# Fitting an antibody to a DUF2129 domain-containing protein

How do you grip a surface made largely of flexible, polar side chains? The site we are considering, on a DUF2129 domain-containing protein from Bacillota, presents lysines, an arginine, a histidine and several amides. These groups are comfortable in water, and a binder has to compensate for the water it displaces.

Here is the target: MDQRRIQVIVYTRKSSVQQKLSQFGHVVYVSKKMNYVCLYINEKQKDSIISKIKNLHGIQKIELGPEVLEAIK

And here is our starting antibody Fv: VH: QVQLQQSGAELVKPGASVKLSCKASGYTFTSDIMYWVKQRPGQGLEWIGEIGPYYEYTNFNEKFKSKATLTVDKSSSTAYMQLSSLTSEDSAVYYCTRYDDEAYWGQGTLVTVSA VL: DIQMTQSPASLSVSVGETVTITCRASENIEDELAWYQQKQGKSPQLLVYAASKLADGVPSRFSGSGSGTQYSLKINSLQSEDFGSYYCQHLFMVPATFGGGTKLEIK

Backbone model:
């Protein structure tokens, strides 16, 4: 069950937004010091998910990383 | 300790532009989003838009997207809003405020558009 | 855009009464709601954030409640300094719209 995923880094100080980001993908790191959340999202849903995240209040920046293929256990 | 100091009242002619300032002190300017609110005399509050000062990412109410431009000067901890093509509908008090659980508001800047 | 419908638009009450102001969102705003008080000629001041959390220095006679699309601000035992205008605002999505306001006047 391999799926292509893309890394997304979402910069926000708003803790309620940080908590909501797990609704969009697999959160792998939360930096309280640097105010970002790193998550992996399904590449096929990238545009839909990024559009939804952008519309949340309190987003300072969104960065996209490289695509990755991950095995599901 | 947190202060948002806004620029003084403006009397301007229709069709002109005006640039309002909001100087922040008492906190790390780049750590919080700054947003702007319009209030016409005797009326309610309208959210104009916001800017994250670190990355300068902006979001606007669609109503104001062609009217307002938001910028920052990180070295002076100052946010700016420029209002263009002024009409009488732009006569209002404009507030800057930082977002979070300790919402701090500037004192407001009165803009009067008069022929 | 999420519409915020605030009621009542005005209220005439006496000191000592209990007041409830309501705010309805057109969509679920997941408790991302703030209440503000504005005295005439002054900037708004935060009363409640995250629907129910009282801001620092706000008297305990103020309380916020609600979830989903329905939210309320309650003022127990109204004091003379509580008269003014009250606004709700959602902070869920952009634009972060305000309710139309409630003017609280002395009867």
């Amino acid at each position: 069950m391999d799926q292509r995923r893309i890394q997304v880094i979402v910069y926000t100080r708003k803790s309620s937004v940080q908590q909501k980001l797990s609704q969009f993908g697999h959160v792998v790191y939360v930096s309280k010091k640097m105010n970002y959340v790193c998550l992996y999202i399904n590449e096929k849903q990238k545009d839909s998910i990024i559009s939804k995240i952008k519309n949340l209040h309190g987003i300072q920046k969104i960065e996209l990383g490289p695509e990755v293929l991950e095995a599901i256990k | 300790q947190v202060q948002l100091q806004q620029s003084g009242a403006e009397l301007v002619k229709p069709g002109a532009s005006v640039k309002l300032s909001c100087k922040a002190s008492g906190y790390t300017f780049t750590s919080d989003i700054m947003y702007w609110v319009k209030q016409r005399p005797g009326q309610g509050l309208e959210w104009i838009g916001e800017i994250g000062p670190y990355y300068e990412y902006t979001n606007f109410n669609e109503k104001f997207k062609s009217k307002a431009t938001l910028t920052v000067d990180k070295s002076s901890s100052t946010a700016y809003m420029q209002l263009s093509s002024l009409t009488s509908e732009d006569s209002a008090v404009y507030y800057c405020t930082r977002y979070d659980d300790e919402a701090y508001w500037g004192q407001g800047t009165l803009v009067t558009v008069s022929a | 855009d999420i519409q915020m419908t605030q009621s009542p638009a005005s209220l005439s009450v006496s000191v000592g009464e209990t007041v409830t102001i309501t705010c309805r969102a057109s969509e679920n705003i997941e408790d991302e709601l703030a209440w503000y008080q504005q005295k005439q000629g002054k900037s708004p001041q935060l009363l409640v954030y995250a629907a129910s959390k009282l801001a620092d220095g706000v008297p305990s006679r103020f309380s916020g409640s609600g979830s989903g699309t329905q939210y309320s601000l309650k003022i127990n035992s109204l004091q003379s300094e509580d008269f003014g205008s009250y606004y709700c605002q959602h902070l869920f999505m952009v634009p972060a719209t305000f309710g139309g306001g409630t003017k609280l006047e002395i009867k």

Every structure and binding change we discuss is a computational prediction, not an observation. Residues are numbered sequentially along each chain. We compare each candidate with the best design so far, the parent sequence.

## Heavy-chain Gly52Ala and Tyr54Leu

Applied to the starting design, Gly52Ala with Tyr54Leu is predicted to favor binding. Glycine makes no steady contact, whereas alanine's methyl group rests against target Gln60. Neither residue at 54 holds a contact. The methyl is an attractive explanation, but this pair cannot separate the two effects. Both replacements enter the parent sequence.

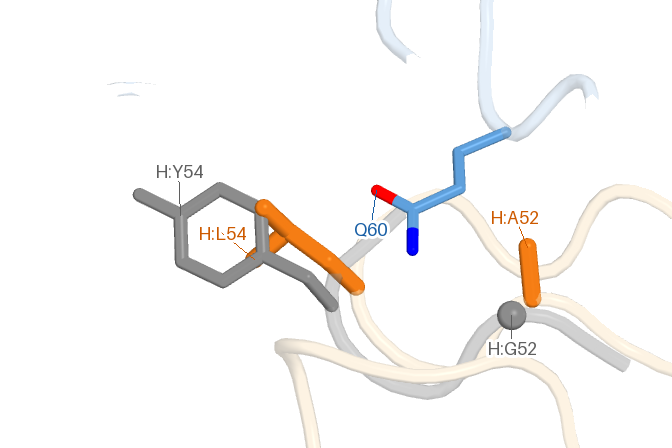
Heavy-chain Gly52Ala and Tyr54Leu near target Gln60, with old side chains gray, new ones orange and target residues blue. Throughout, dashed lines are the polar contacts of just the one model drawn; the text goes by what most predictions agree on, which may be fewer bonds.

## Heavy-chain Tyr57Leu and Tyr99Phe

There is reason to expect that Tyr57Leu with Tyr99Phe makes binding neither stronger nor weaker. Tyr57 only grazes target Lys54, Ile59 and Gln60, while leucine settles against target Lys61. Phe99 loses the tyrosine's contact with target His57. The gain and loss may offset each other, or both may be minor. We keep the parent sequence.

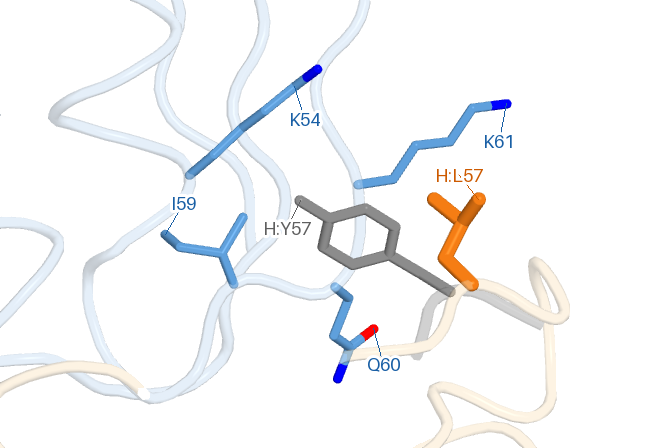
Heavy-chain Tyr57Leu with target Lys54, Ile59, Gln60 and Lys61.

## Heavy-chain Tyr55Leu and Tyr57Leu

Carrying Tyr55Leu and Tyr57Leu, the binder forms a predicted interaction far weaker than that of the parent sequence. No reliable bound arrangement emerges, and we drop the pair. Tyr55 had lain against target Tyr11, Gln60 and Lys61, a spread that suits a broad ring. Since Leu57 was tolerated in the previous pair, suspicion falls on losing Tyr55.

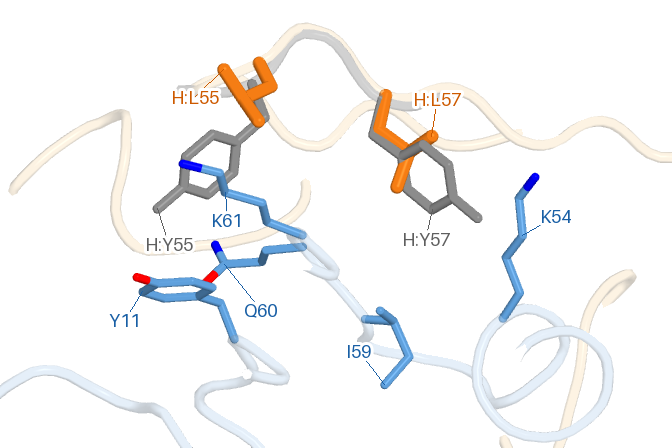
Heavy-chain Tyr55Leu and Tyr57Leu with target Tyr11, Lys54, Ile59, Gln60 and Lys61.

## Light-chain Met93Ile

Met93Ile is computed to be binding-neutral. Methionine touches target Asn55, and isoleucine reaches target Leu56 as well. An additional nonpolar contact sounds useful, but it brings no evident benefit, so methionine stays.

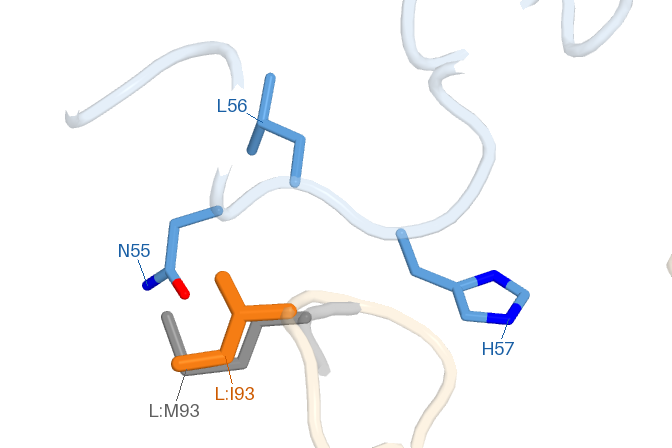
Light-chain Met93Ile with target Asn55, Leu56 and His57.

## Heavy-chain Ser31Asp

We can expect Ser31Asp to leave binding about where it is. Both residues hydrogen-bond to target Gln60 through their backbone, which plausibly explains why the side chain matters little. Serine remains.

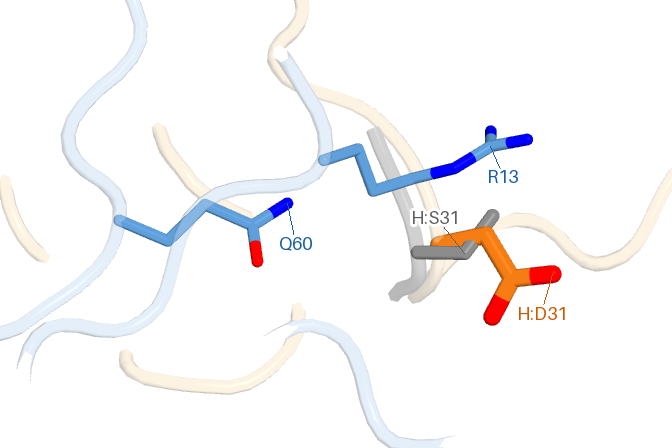
Heavy-chain Ser31Asp with target Arg13 and Gln60.

## Heavy-chain Ala52Tyr and light-chain Glu32Gln

With Ala52Tyr and Glu32Gln, the modelled interaction is weaker than that of the parent sequence. Light-chain Glu32 forms salt bridges with target Lys14 and Lys20 and a hydrogen bond with target Ser16. Neutral glutamine hydrogen-bonds to Lys14 and Ser16 but gives up both bridges.

Heavy-chain Tyr52 extends beyond target Gln60 to Gly58 and Ile59, hydrogen-bonding to the latter's backbone, while heavy-chain Ser31 and Ile33 lose Gln60. Lost charge or added bulk could be responsible. We take neither replacement.

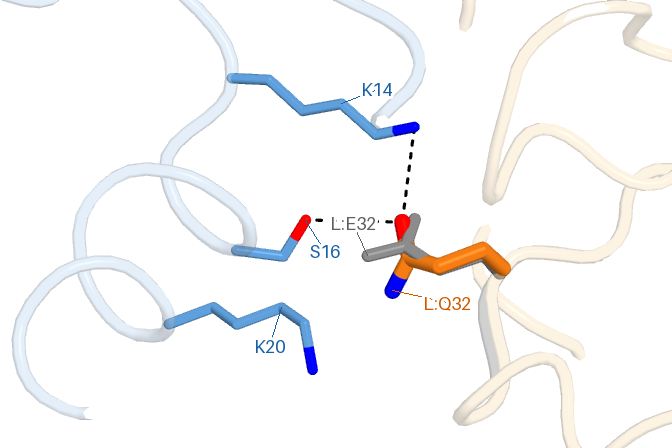
Light-chain Glu32Gln with target Lys14, Ser16 and Lys20.

## Light-chain Leu91Thr and Phe92Arg

Together, Leu91Thr and Phe92Arg are predicted to disfavor binding. Thr91 preserves leucine's backbone hydrogen bond to target Lys14 and its contact with target His57. Arg92 keeps the backbone bond to His57, but puts a positive charge beside target Lys20, where phenylalanine offered a neutral face. Light-chain Glu30 also loses Lys20. Repulsion is a reasonable inference, and we set the pair aside.

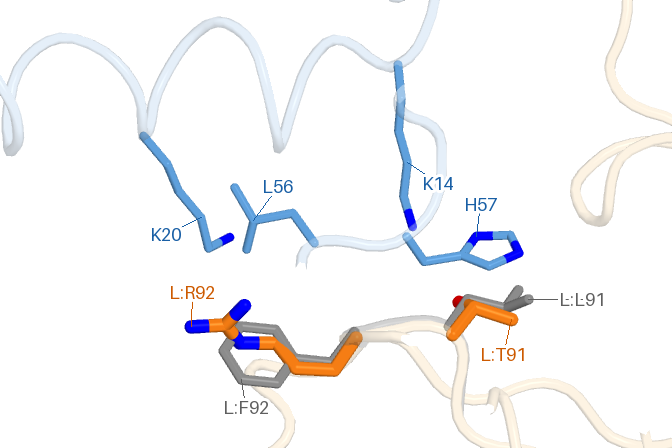
Light-chain Leu91Thr and Phe92Arg with target Lys14, Lys20, Leu56 and His57.

## Heavy-chain Asp32Tyr

There is reason to expect that Asp32Tyr makes binding stronger. Aspartate forms a salt bridge with target Arg13; tyrosine both hydrogen-bonds to that arginine and lies against it. An exposed salt bridge competes with water, so a ring offering surface and a polar group may be the better partner. Although light-chain Val94 loses its packing against target Asn55 and His57, Tyr32 joins the parent sequence.

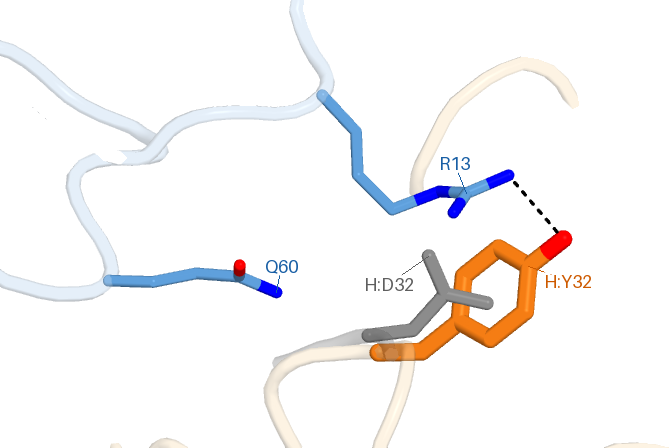
Heavy-chain Asp32Tyr with target Arg13 and Gln60.

## Heavy-chain Ala52Tyr and light-chain Glu32Asp

Carrying Ala52Tyr and Glu32Asp, the binder is predicted to interact far more weakly than the parent sequence. The model cannot place it with confidence, so we have no new contacts to read. Aspartate keeps the charge that served target Lys14 and Lys20 but has less reach, and tyrosine may crowd target Gln60. Neither is carried forward.

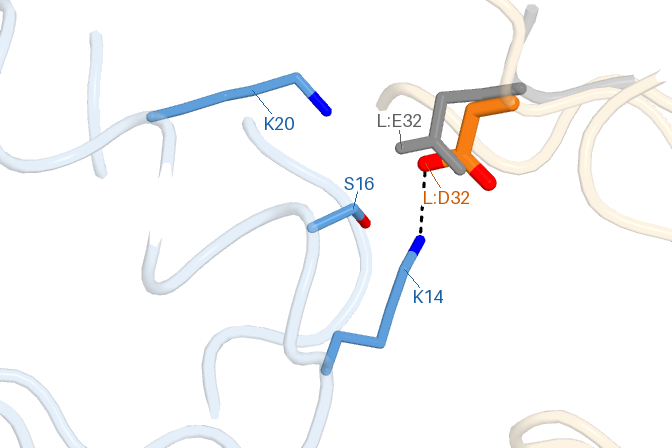
Light-chain Glu32Asp with target Lys14, Ser16 and Lys20.

## Heavy-chain Ala52Gly

Applied alone, Ala52Gly strongly disfavors binding in the model. Position 52 loses its contact with target Gln60, and so does heavy-chain Tyr55, although heavy-chain Tyr57 gains target Ile59. Here we have isolated the methyl group. It probably fills a small space and may steady the loop, since glycine allows more backbone freedom. Alanine stays.

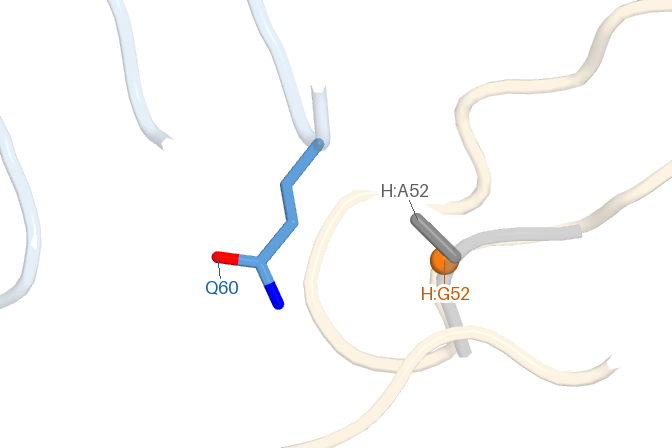
Heavy-chain Ala52Gly with target Gln60.

## Light-chain Met93Leu and Val94Ile

We have reason to expect stronger binding from Met93Leu with Val94Ile. Leu93 adds target Leu56 to the existing contact with Asn55. Ile94 keeps valine's backbone hydrogen bond to Asn55 and restores packing against Asn55 and target His57. Reaching Leu56 did not help Ile93, which hints at position 94, but neither replacement is tested alone. Both enter the parent sequence.

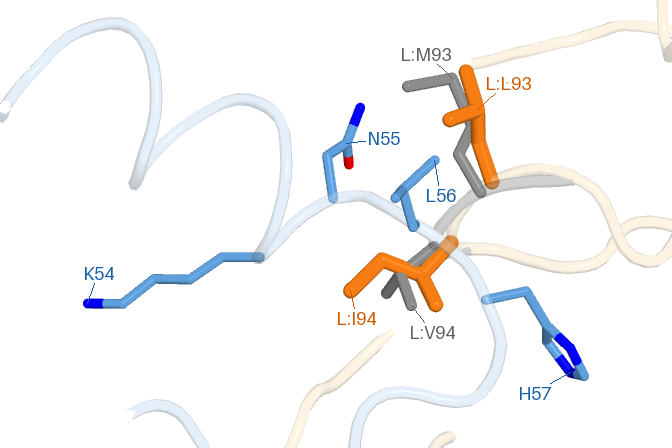
Light-chain Met93Leu and Val94Ile with target Lys54, Asn55, Leu56 and His57.

## Heavy-chain Tyr32Gln

With Tyr32Gln, the computed interaction is weaker than that of the parent sequence. Glutamine merely brushes target Arg13 and Gln60, losing tyrosine's hydrogen bond and packing with the arginine. Around target His57, heavy-chain Tyr35 and Tyr99 lose contacts while heavy-chain Glu50 gains one. Polarity alone seems a poor substitute for the ring, so we retain tyrosine.

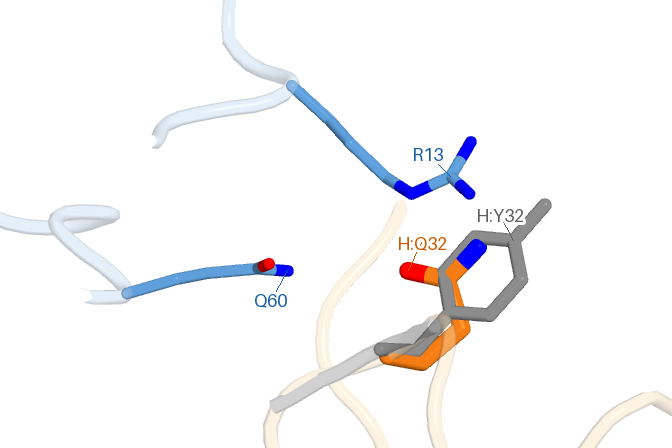
Heavy-chain Tyr32Gln with target Arg13 and Gln60.

## Light-chain Ala96Gly

Ala96Gly is predicted to be binding-neutral. Alanine's faint contact with target His57 disappears, as do heavy-chain Tyr99's hydrogen bond and packing with that histidine. The contacts do not explain why this costs so little. The parent sequence stands.

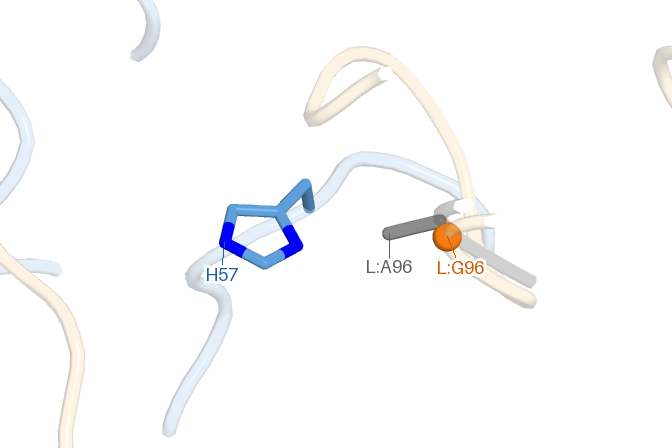
Light-chain Ala96Gly with target His57.

## Heavy-chain Ser31Gly and Ala52Thr

Ser31Gly with Ala52Thr is expected to make binding neither stronger nor weaker. Gly31 keeps the backbone hydrogen bond to target Gln60 and adds one to target Arg13. Threonine meets Gln60 as alanine does, suggesting room for a slightly larger side chain. We adopt neither.

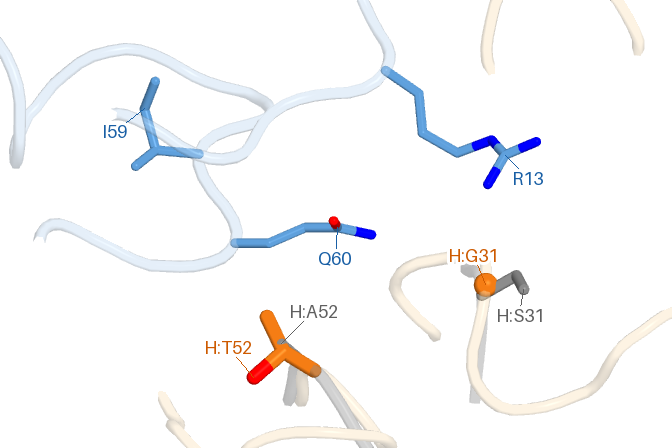
Heavy-chain Ser31Gly and Ala52Thr with target Arg13, Ile59 and Gln60.

## Heavy-chain Ala52Leu and light-chain Glu32Asp

Carrying Ala52Leu and Glu32Asp, the binder forms a weaker predicted interaction than the parent sequence. Light-chain Asp32 preserves both salt bridges and the bond to target Ser16, though light-chain Glu30 loses its bridge to target Lys20. Leu52 still touches target Gln60, but heavy-chain Tyr55 loses target Tyr11 and Gln60. Leucine may be displacing its neighbor, although aspartate could share the blame. We discard both.

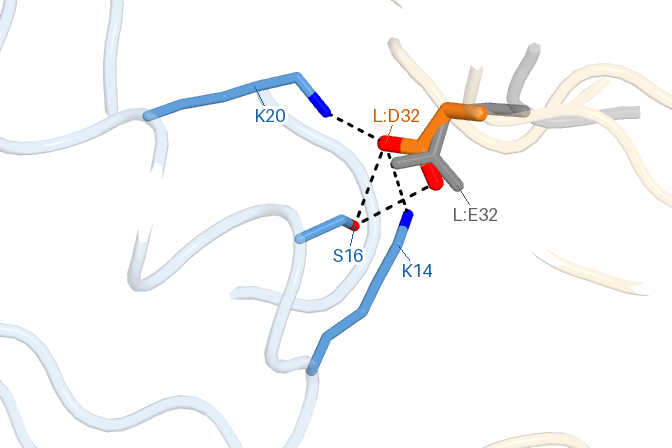
Light-chain Glu32Asp with target Lys14, Ser16 and Lys20.

## Light-chain Leu91Thr

On its own, Leu91Thr is binding-neutral in the model. The backbone bond to target Lys14 and the packing against target His57 both persist. This points toward Arg92 as the trouble in the earlier pair, though the parent sequence has since changed. Leucine stays.

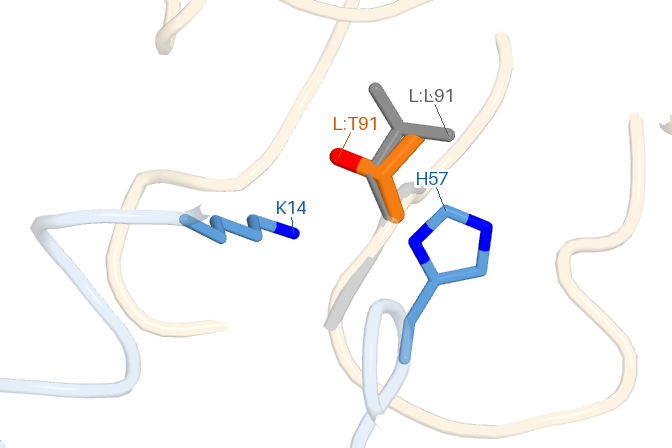
Light-chain Leu91Thr with target Lys14 and His57.

## Light-chain Leu91Ala

There is reason to expect that Leu91Ala makes binding weaker. Alanine keeps the same contacts with target Lys14 and His57, so these do not account for the loss. Perhaps leucine and threonine fill space that a methyl group leaves empty. We keep leucine.

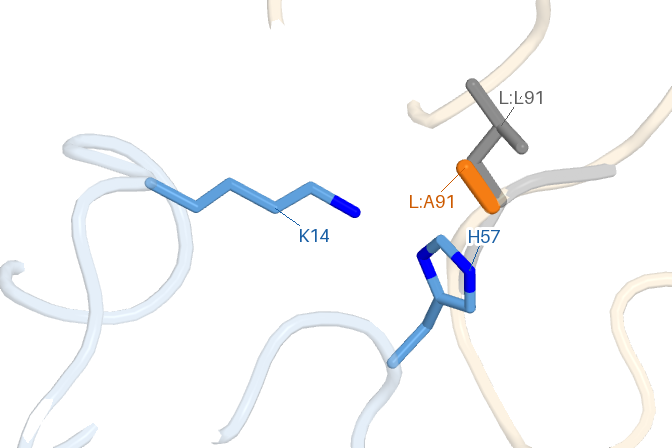
Light-chain Leu91Ala with target Lys14 and His57.

## Heavy-chain Ser31Asp and Ala52Pro

With Ser31Asp and Ala52Pro, the predicted interaction matches that of the parent sequence. Asp31 retains the backbone bond to target Gln60 and gains a salt bridge to target Arg13, while light-chain Glu30 loses its bridge to target Lys20. Compact proline rests against Gln60, like alanine. Neither is adopted.

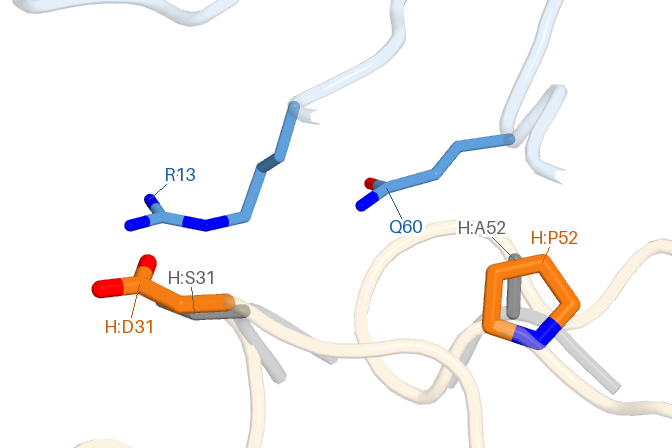
Heavy-chain Ser31Asp and Ala52Pro with target Arg13 and Gln60.

## What this target asks of a binder

The best design carries heavy-chain Asp32Tyr, Gly52Ala and Tyr54Leu, with light-chain Met93Leu and Val94Ile. It is predicted to bind far better than the start, and its modelled interface is moderately confident.

Here is its sequence: VH: QVQLQQSGAELVKPGASVKLSCKASGYTFTSYIMYWVKQRPGQGLEWIGEIAPLYEYTNFNEKFKSKATLTVDKSSSTAYMQLSSLTSEDSAVYYCTRYDDEAYWGQGTLVTVSA VL: DIQMTQSPASLSVSVGETVTITCRASENIEDELAWYQQKQGKSPQLLVYAASKLADGVPSRFSGSGSGTQYSLKINSLQSEDFGSYYCQHLFLIPATFGGGTKLEIK

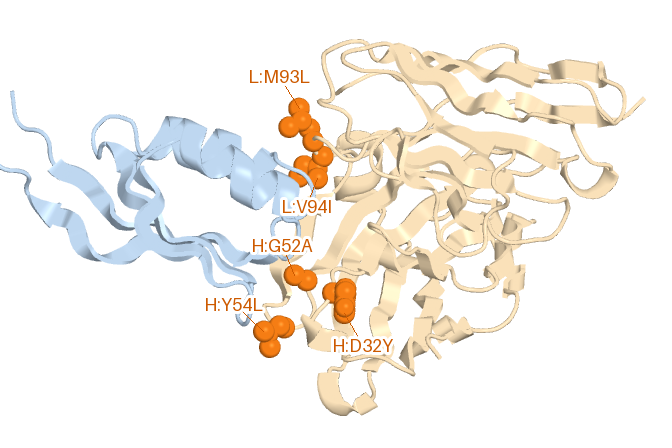
The whole final complex, with the target pale blue, the binder pale orange and side chains that differ from the start as orange spheres.

On the heavy chain, the predictions favor tyrosine at 32 against target Arg13, over aspartate or glutamine. They favor a compact side chain at 52 against target Gln60: alanine serves, and threonine and proline are tolerated in pairs. They also support keeping the ring at 55 across target Tyr11, Gln60 and Lys61. Position 31 works mainly through its backbone and accepts variety.

On the light chain, they favor retaining Glu32 between target Lys14 and Lys20, although it is never varied alone. Position 91 prefers leucine or threonine to alanine, and the Leu93 and Ile94 pair suits target Asn55, Leu56 and His57.

The predictions argue against glycine at heavy-chain 52 and, less directly, against bulk there or a positive charge at light-chain 92. Even on this positively charged surface, an additional acid brings no assured gain; the computed improvements come with side chains that fit closely against the polar groups.